Mutating a nanobody against a Pontibacter DUF4352 protein

The target is a DUF4352 domain-containing protein from Pontibacter.

Target sequence: MKTKLTLTCAIAALAALASCGKKDEVAPKPIAVDKTVEFKVFASKDYSKSYQADDEVRIYLSIRRRNKKTLESTVVFDTTFYKKLKELPLESNPITINKKISNVIVEDEWVDIGSGARVGGFGYGGTQPFPEDETVKSIEVEW

Starting nanobody, numbered sequentially along the chain: QVQLQESGGGLVQPGGSLRLSCAASGTIADINEIGWYRQAPGKERELVASIRKETIRMYAESVEGRFTISRDNVKNTLYLQMNSLKPEDTAMYYCRDFDTDSWGQGTQVTVSS

The two are predicted to dock like this:
């Protein structure tokens, strides 16, 4: 009985030693930072003379906060809009949409950025994480 | 003007895979947009996948998740990896350089049991 308790105490002492080192210190508060997503929407060329000039591109933009433990997410920003290809500006003067995400705690959550562009059934889309060590992320949505 | 030649087509069972290749005579890295079209019998040619500016990969919804477009600038070759093939993927597949409106001669893909 006492010999097993001594062995258990040795194993518990290793765990307790690690815990004792942390028990006497207050854990630092998580750092909250503001983040900004800059969406830039533009055309790769001037479509005004294209046979596709009157085709509509569907632009989808989104930002979500997702808890790292529960995997539950909340919508920060979600929009869908349409433009004729001839109405899209070039890269030199893009449609710019800036969205601020306040009080992000990177230890507790991801920020997921969604974007996509489609004409009919053809295009691209997906999500990417906001890099944890950055405070501004530029997302180009080019057609 | 770039010359393009497709290869890698063939007969495959449903659920199978093929990889198409498009060899370019010019420097493929200089091409801003290049991609794949297909034409099934009795249908119009349709855009399947394209790659623009090295990084922007676009797909038709009917193939997204099953097909992957890629470019190898060292081998000067465009690829289309086609997985989970279906009978409706049966078509002649063409490579197109969008910058010059150049087309290859096509390679046949047939998905049949």
């Amino acid at each position: 009985m006492k010999t097993k308790l001594t062995l258990t105490c040795a194993i518990a002492a290793l765990a307790a030693l690690a815990s004792c080192g942390k028990k006497d210190e207050v854990a630092p508060k998580p750092i909250a930072v503001d983040k900004t997503v800059e969406f830039k929407v533009f055309a790769s060329k001037d479509y005004s003379k294209s046979y596709q000039a009157d085709d509509e591109v569907r632009i989808y933009l989104s930002i979500r906060r997702r808890n790292k433990k529960t995997l539950e997410s909340t919508v920060v920003f979600d929009t869908t809009f349409y433009k004729k290809l001839k109405e899209l500006p070039l890269e030199s003067n893009p449609i710019t949409i800036n969205k601020k995400i306040s009080n992000v705690i990177v230890e507790d959550e991801w920020v997921d950025i969604g974007s996509g562009a489609r004409v009919g059934g053809f295009g691209y889309g997906g999500t990417q994480p906001f890099p944890e060590d950055e405070t501004v992320k530029s997302i180009e949505v080019e057609w | 003007q770039v010359q393009l030649q497709e290869s890698g087509g063939g007969l495959v069972q449903p659920g199978g895979s093929l990889r198409l290749s498009c060899a370019a005579s010019g420097t493929i890295a200089d091409i801003n947009e290049i991609g794949w079209y297909r034409q099934a019998p009795g249908k119009e040619r349709e855009l399947v996948a394209s790659i623009r500016k090295e990084t922007i990969r676009m797909y038709a919804e009917s193939v997204e998740g099953r097909f992957t477009i890629s470019r190898d600038n060292v081998k000067n070759t465009l690829y289309l990896q086609m997985n989970s093939l279906k009978p409706e993927d049966t078509a002649m597949y063409y490579c197109r350089d969008f910058d010059t409106d150049s087309w290859g001669q096509g390679t046949q893909v047939t998905v049949s049991s």

All structures and binding outcomes here are computed predictions, not measurements.

Design 1. Nanobody Ser50 grazes target Phe122, and nanobody Tyr59, also in CDR2, hydrogen-bonds backbone to backbone with target Gly123. Is binding worse or better with S50N and Y59D? Prediction: Far worse, so the starting sequence stays. The nanobody finds no reliable placement, leaving no contacts to show which mutation is responsible.

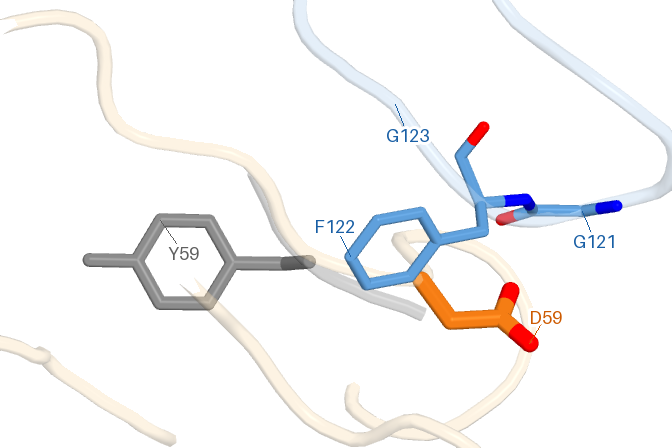
Y59D overlaid on the earlier pose near target Gly121, Phe122 and Gly123, with the old side chain gray, the new one orange and target residues blue. These views use one predicted model apiece and draw its polar contacts as dashes; the text goes by what most predictions agree on, which may be fewer bonds.

Design 2. In CDR2, Glu54 has no steady contact, while Ile56 rests against target Tyr124 and Glu142. What would you expect E54S and I56R to do to binding? Prediction: Probably strengthen it, making this the best design so far. Ser54 hydrogen-bonds to Glu142, and Arg56 lies along Tyr124 while bonding to the backbone of target Glu140. Nanobody Lys53 loses its salt bridge to Glu142, but nanobody Arg52 gains hydrogen bonds to target Ser44, Tyr47 and the Trp143 backbone. A more positive loop likely suits this acidic strand.

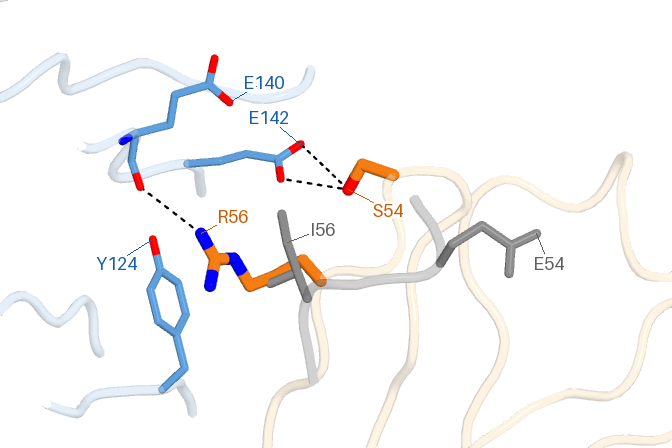
E54S and I56R beside target Tyr124, Glu140 and Glu142.

Design 3. Nanobody Arg52 now touches target Ser44, Tyr47 and Trp143. What does R52V do to the interaction? Prediction: It loosens it greatly, so Arg52 stays. Valine makes no lasting contact, and nanobody Ser54 loses its bond to target Glu142. The small, nonpolar side chain probably cannot span the gap.

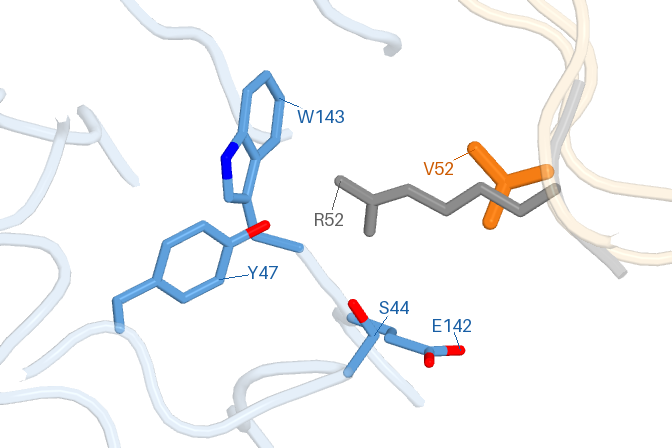
R52V with target Ser44, Tyr47, Glu142 and Trp143.

Design 4. Nanobody Arg56 contacts target Tyr124 and Glu140, and nanobody Tyr59 pairs with target Gly123. Is binding worse or better with R56K and Y59K? Prediction: Worse, and neither is kept. Lys59 preserves the backbone bond. Lys56 still meets Tyr124 but misses the Glu140 backbone, a plausible cost of lysine's shorter reach. Nanobody Arg52 also trades its bond to target Tyr47 for a salt bridge with target Glu142.

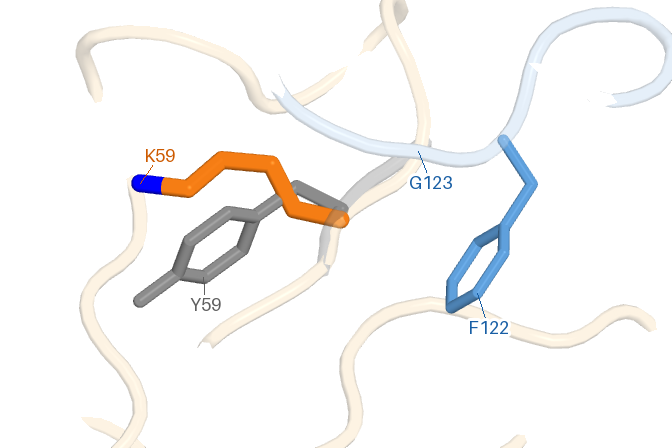
Y59K beside target Phe122 and Gly123.

Design 5. Met58 in CDR2 nestles among target Phe122, Gly123, Tyr124 and Trp143. What should M58F do to binding, if anything? Prediction: Probably strengthen it, and Phe58 joins the best design so far. It touches the same residues, while nanobody Arg52 gains a salt bridge to target Glu142. A rigid ring likely fills this aromatic patch better than flexible methionine.

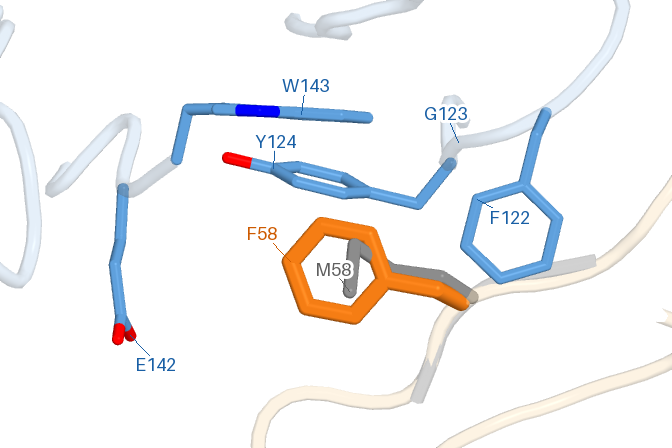
M58F among target Phe122, Gly123, Tyr124, Glu142 and Trp143.

Design 6. Nanobody Arg56 lies along target Tyr124 and bonds to the Glu140 backbone. What does R56H do to the interaction? Prediction: It loosens it sharply, so Arg56 remains. Histidine gives up both contacts and leans on target Glu142, apparently too short to do arginine's job.

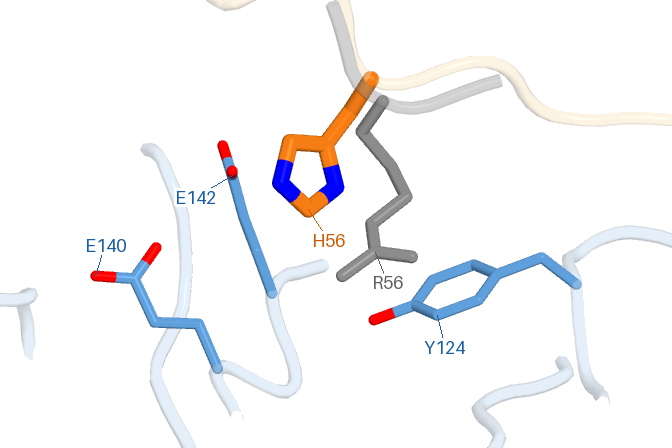
R56H with target Tyr124, Glu140 and Glu142.

Design 7. Nanobody Ser54 hydrogen-bonds to target Glu142. Is binding worse or better with S54R? Prediction: Worse, and serine stays. Arg54 forms a salt bridge with target Glu91 instead, while nanobody Arg52 loses its bridge to Glu142 and its bond to the target's Trp143 backbone. The new ion pair seems not to repay those losses.

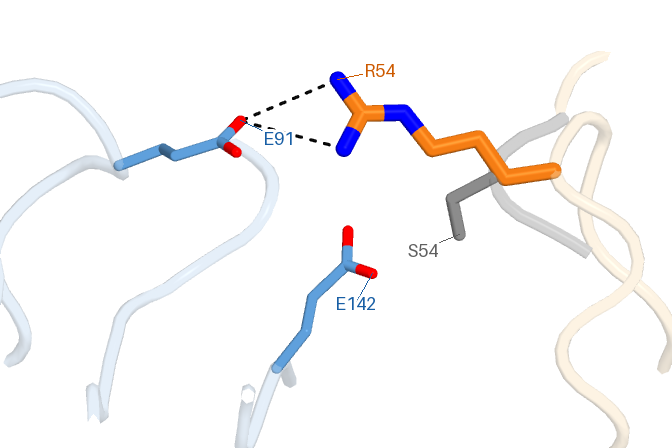
S54R with target Glu91 and Glu142.

Design 8. Nanobody Arg52 engages target Ser44, Glu142 and Trp143, and nanobody Arg56 engages target Tyr124 and Glu140. How would you expect R52T and R56K to affect binding? Prediction: Probably weaken it severely, so both are dropped. No dependable binding geometry emerges. Shortening both side chains may remove too many hydrogen bonds.

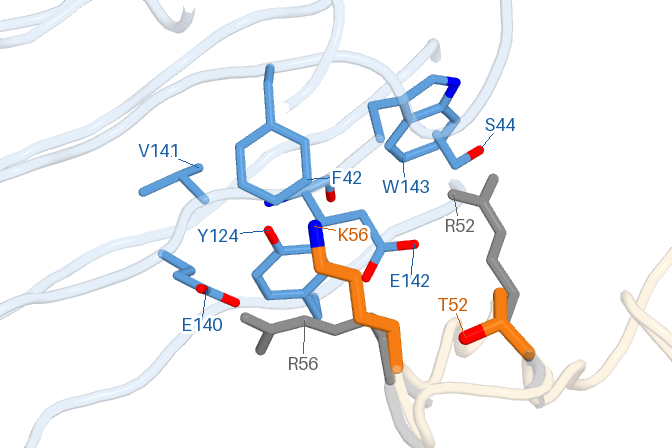
R52T and R56K overlaid on the earlier pose, near target Ser44, Tyr124, Glu140, Glu142 and Trp143.

Design 9. Nanobody Ser54 and Tyr59 bond to target Glu142 and Gly123, respectively. What do S54N and Y59K do to the interaction? Prediction: They loosen it greatly and are discarded. The complex is too uncertain for contacts to explain why. Lys59 keeps its backbone bond in design 4, which casts some suspicion on Asn54 without isolating it.

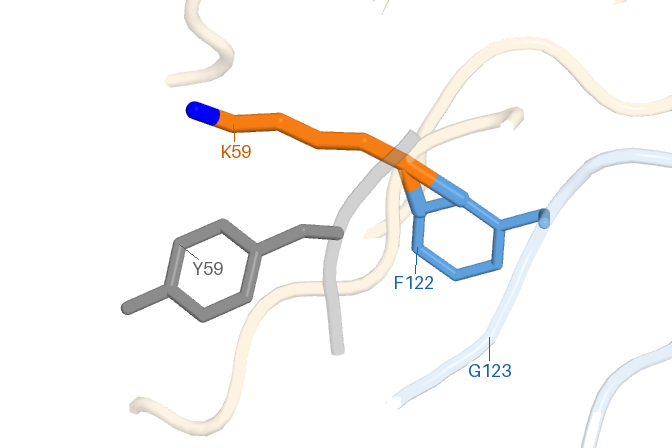
Y59K near target Phe122 and Gly123.

Design 10. Nanobody Ser50 brushes target Phe122, and nanobody Ser54 bonds to target Glu142. Is binding worse or better with S50A and S54E? Prediction: Far worse, so both serines stay. The nanobody has no clear position on the target. Repulsion between Glu54 and Glu142 may contribute, although the starting design docks with Glu54 present.

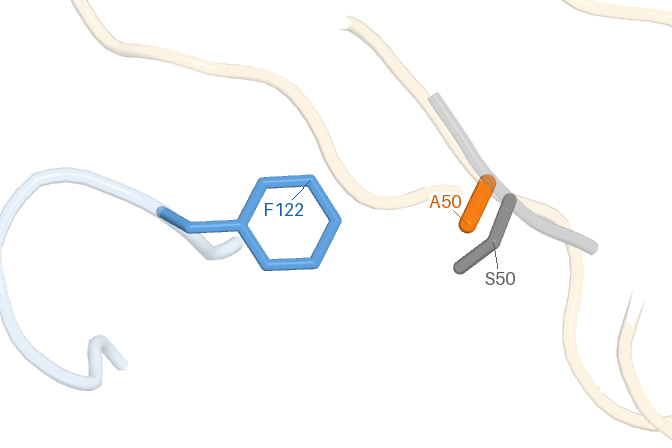
S50A beside target Phe122.

Design 11. Nanobody Phe58 sits in the target's aromatic patch, while its neighbor Tyr59 bonds to target Gly123. What would you expect F58G and Y59W to do to binding? Prediction: Probably weaken it a great deal, and neither carries forward. Trp59 retains the backbone bond, but Gly58 only skims the patch. Nanobody Arg52 loses its bonds to target Ser44 and Trp143 and, along with nanobody Glu33, bonds to target Tyr124. Losing the ring at 58 is the likeliest cause.

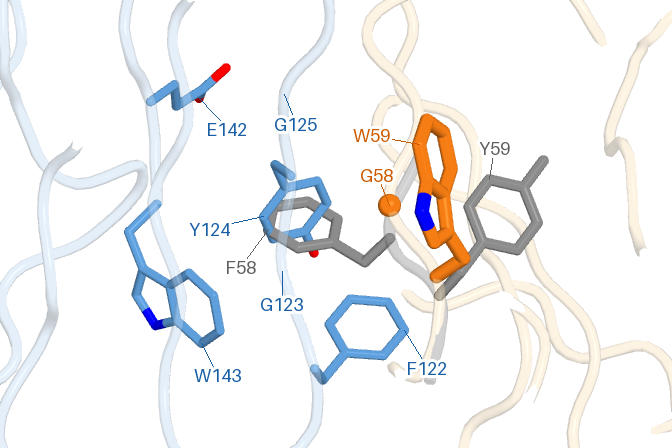
F58G and Y59W with target Phe122, Gly123, Tyr124 and Trp143.

Design 12. Nanobody Ser54 and Arg56 together contact target Tyr124, Glu140 and Glu142. What do S54E and R56I do to the interaction? Prediction: They loosen it drastically and are set aside. No trustworthy pose appears. Undoing design 2 presumably sacrifices its hydrogen bonds, though that does not explain why the starting design can dock with these same residues.

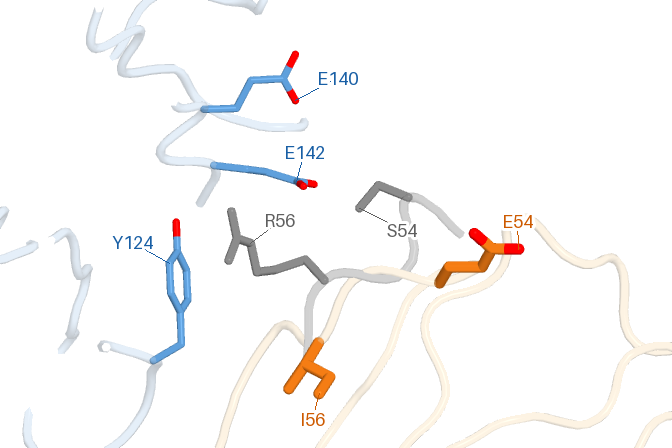
S54E and R56I overlaid on the earlier pose, near target Tyr124, Glu140 and Glu142.

Design 13. Nanobody Arg56 touches target Tyr124 and Glu140, whereas Asp101 in CDR3 has no steady partner on the target. Is binding worse or better with R56I and D101G? Prediction: Worse, so the best design so far stands. Gly101 likewise finds no partner. Ile56 rests on target Tyr124 and Glu142, but its hydrocarbon side chain cannot bond to Glu140. Bonds from nanobody Arg52 and Ser54 to target Trp143 and Glu142 also vanish, suggesting that Arg56 helps position its neighbors.

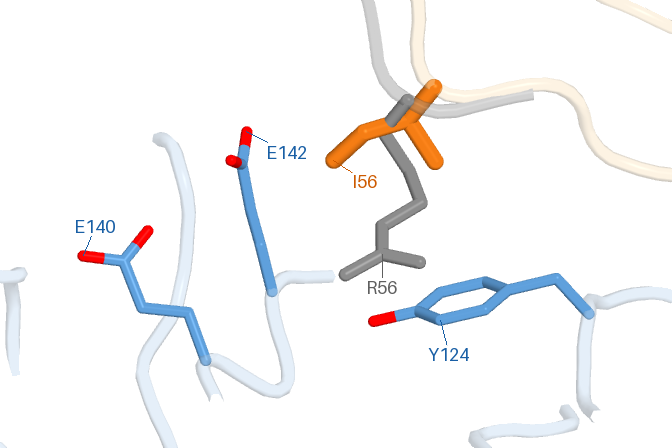
R56I with target Tyr124, Glu140 and Glu142.

Design 14. Nanobody Arg52 reaches target Ser44, Glu142 and Trp143, and nanobody Tyr59 pairs with target Gly123. What should R52Q and Y59R do to binding? Prediction: Probably weaken it greatly, and both are dropped. The complex has no settled arrangement to inspect. Neutral glutamine cannot keep the salt bridge, but either mutation could be responsible.

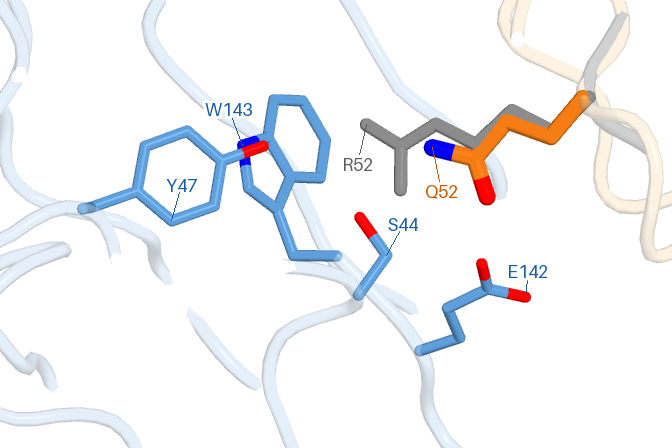
R52Q overlaid on the earlier pose, near target Ser44, Tyr47, Glu142 and Trp143.

Design 15. Nanobody Ser50 scarcely reaches target Phe122, while nanobody Arg52 makes polar contacts with target Ser44, Glu142 and Trp143. What do S50K and R52L do to the interaction? Prediction: They tighten it, giving a new best design so far. Lys50 lies against Phe122 and Leu52 against Glu142. Glu33 in CDR1 gains a salt bridge to target Lys45, while nanobody Glu61 loses one to target Arg118. The new packing and ion pair may outweigh arginine's lost bonds, though neither mutation can be credited alone.

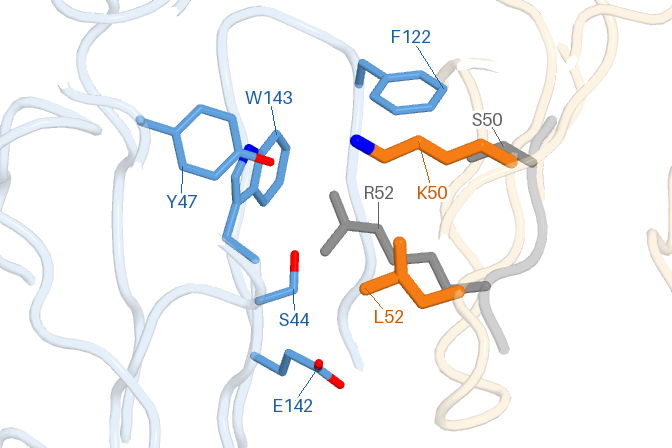
S50K and R52L with target Ser44, Tyr47, Phe122, Glu142 and Trp143.

Design 16. Nanobody Leu52 rests on target Glu142, and nanobody Arg56 contacts target Tyr124 and Glu140. Is binding worse or better with L52K and R56N? Prediction: Far worse, and neither is kept. Lys52 bonds to target Ser44 and the Trp143 backbone. Asn56 still touches Tyr124 but bonds to the backbone of Glu142 in place of Glu140. That switch, and the loss of nanobody Glu33's bridge to target Lys45, may explain the drop.

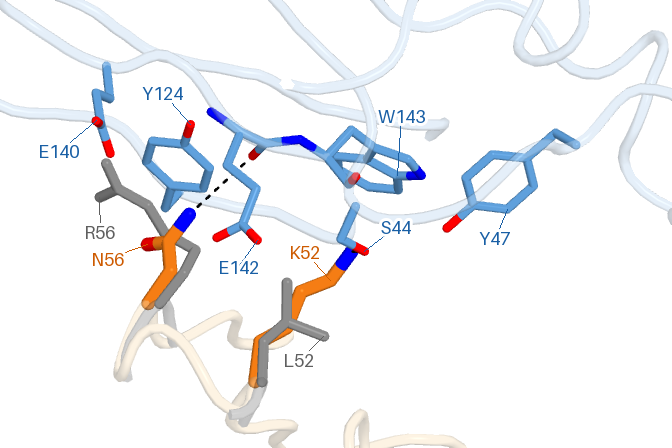
L52K and R56N with target Ser44, Tyr124, Glu140, Glu142 and Trp143.

The best overall is design 15, which carries S50K, R52L, E54S, I56R and M58F. It has a confidently modelled interface and is predicted to bind far better than the start.

Final sequence: QVQLQESGGGLVQPGGSLRLSCAASGTIADINEIGWYRQAPGKERELVAKILKSTRRFYAESVEGRFTISRDNVKNTLYLQMNSLKPEDTAMYYCRDFDTDSWGQGTQVTVSS

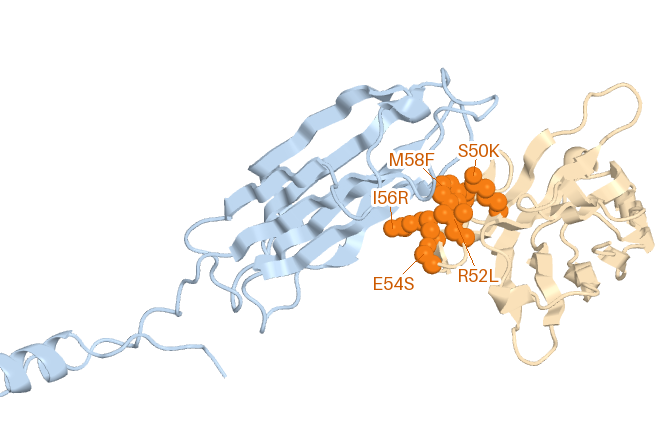
The final complex, with the target pale blue, the nanobody pale orange and the mutated side chains as orange spheres.

The predictions favor a binder that works mainly through CDR2. Position 58 prefers an aromatic ring against target Phe122, Tyr124 and Trp143. Position 56 favors arginine, long enough to lie along Tyr124 and bond to the target's Glu140 backbone, and position 54 suits a small hydrogen-bond donor facing target Glu142. Lysine at 50 and leucine at 52 do well as a pair, accompanied by a salt bridge from binder Glu33 to target Lys45.

Around these, binder Tyr59 and Glu61 pair with the target's backbone at Gly123 and Gly121, while framework Leu47 and Glu64 meet target Phe122 and Arg118. The predictions discourage shortening the side chain at 56, stripping the ring from 58, enlarging 54 or putting a small, branched residue at 52. Every design replacing Tyr59 also fares worse, though always alongside another mutation.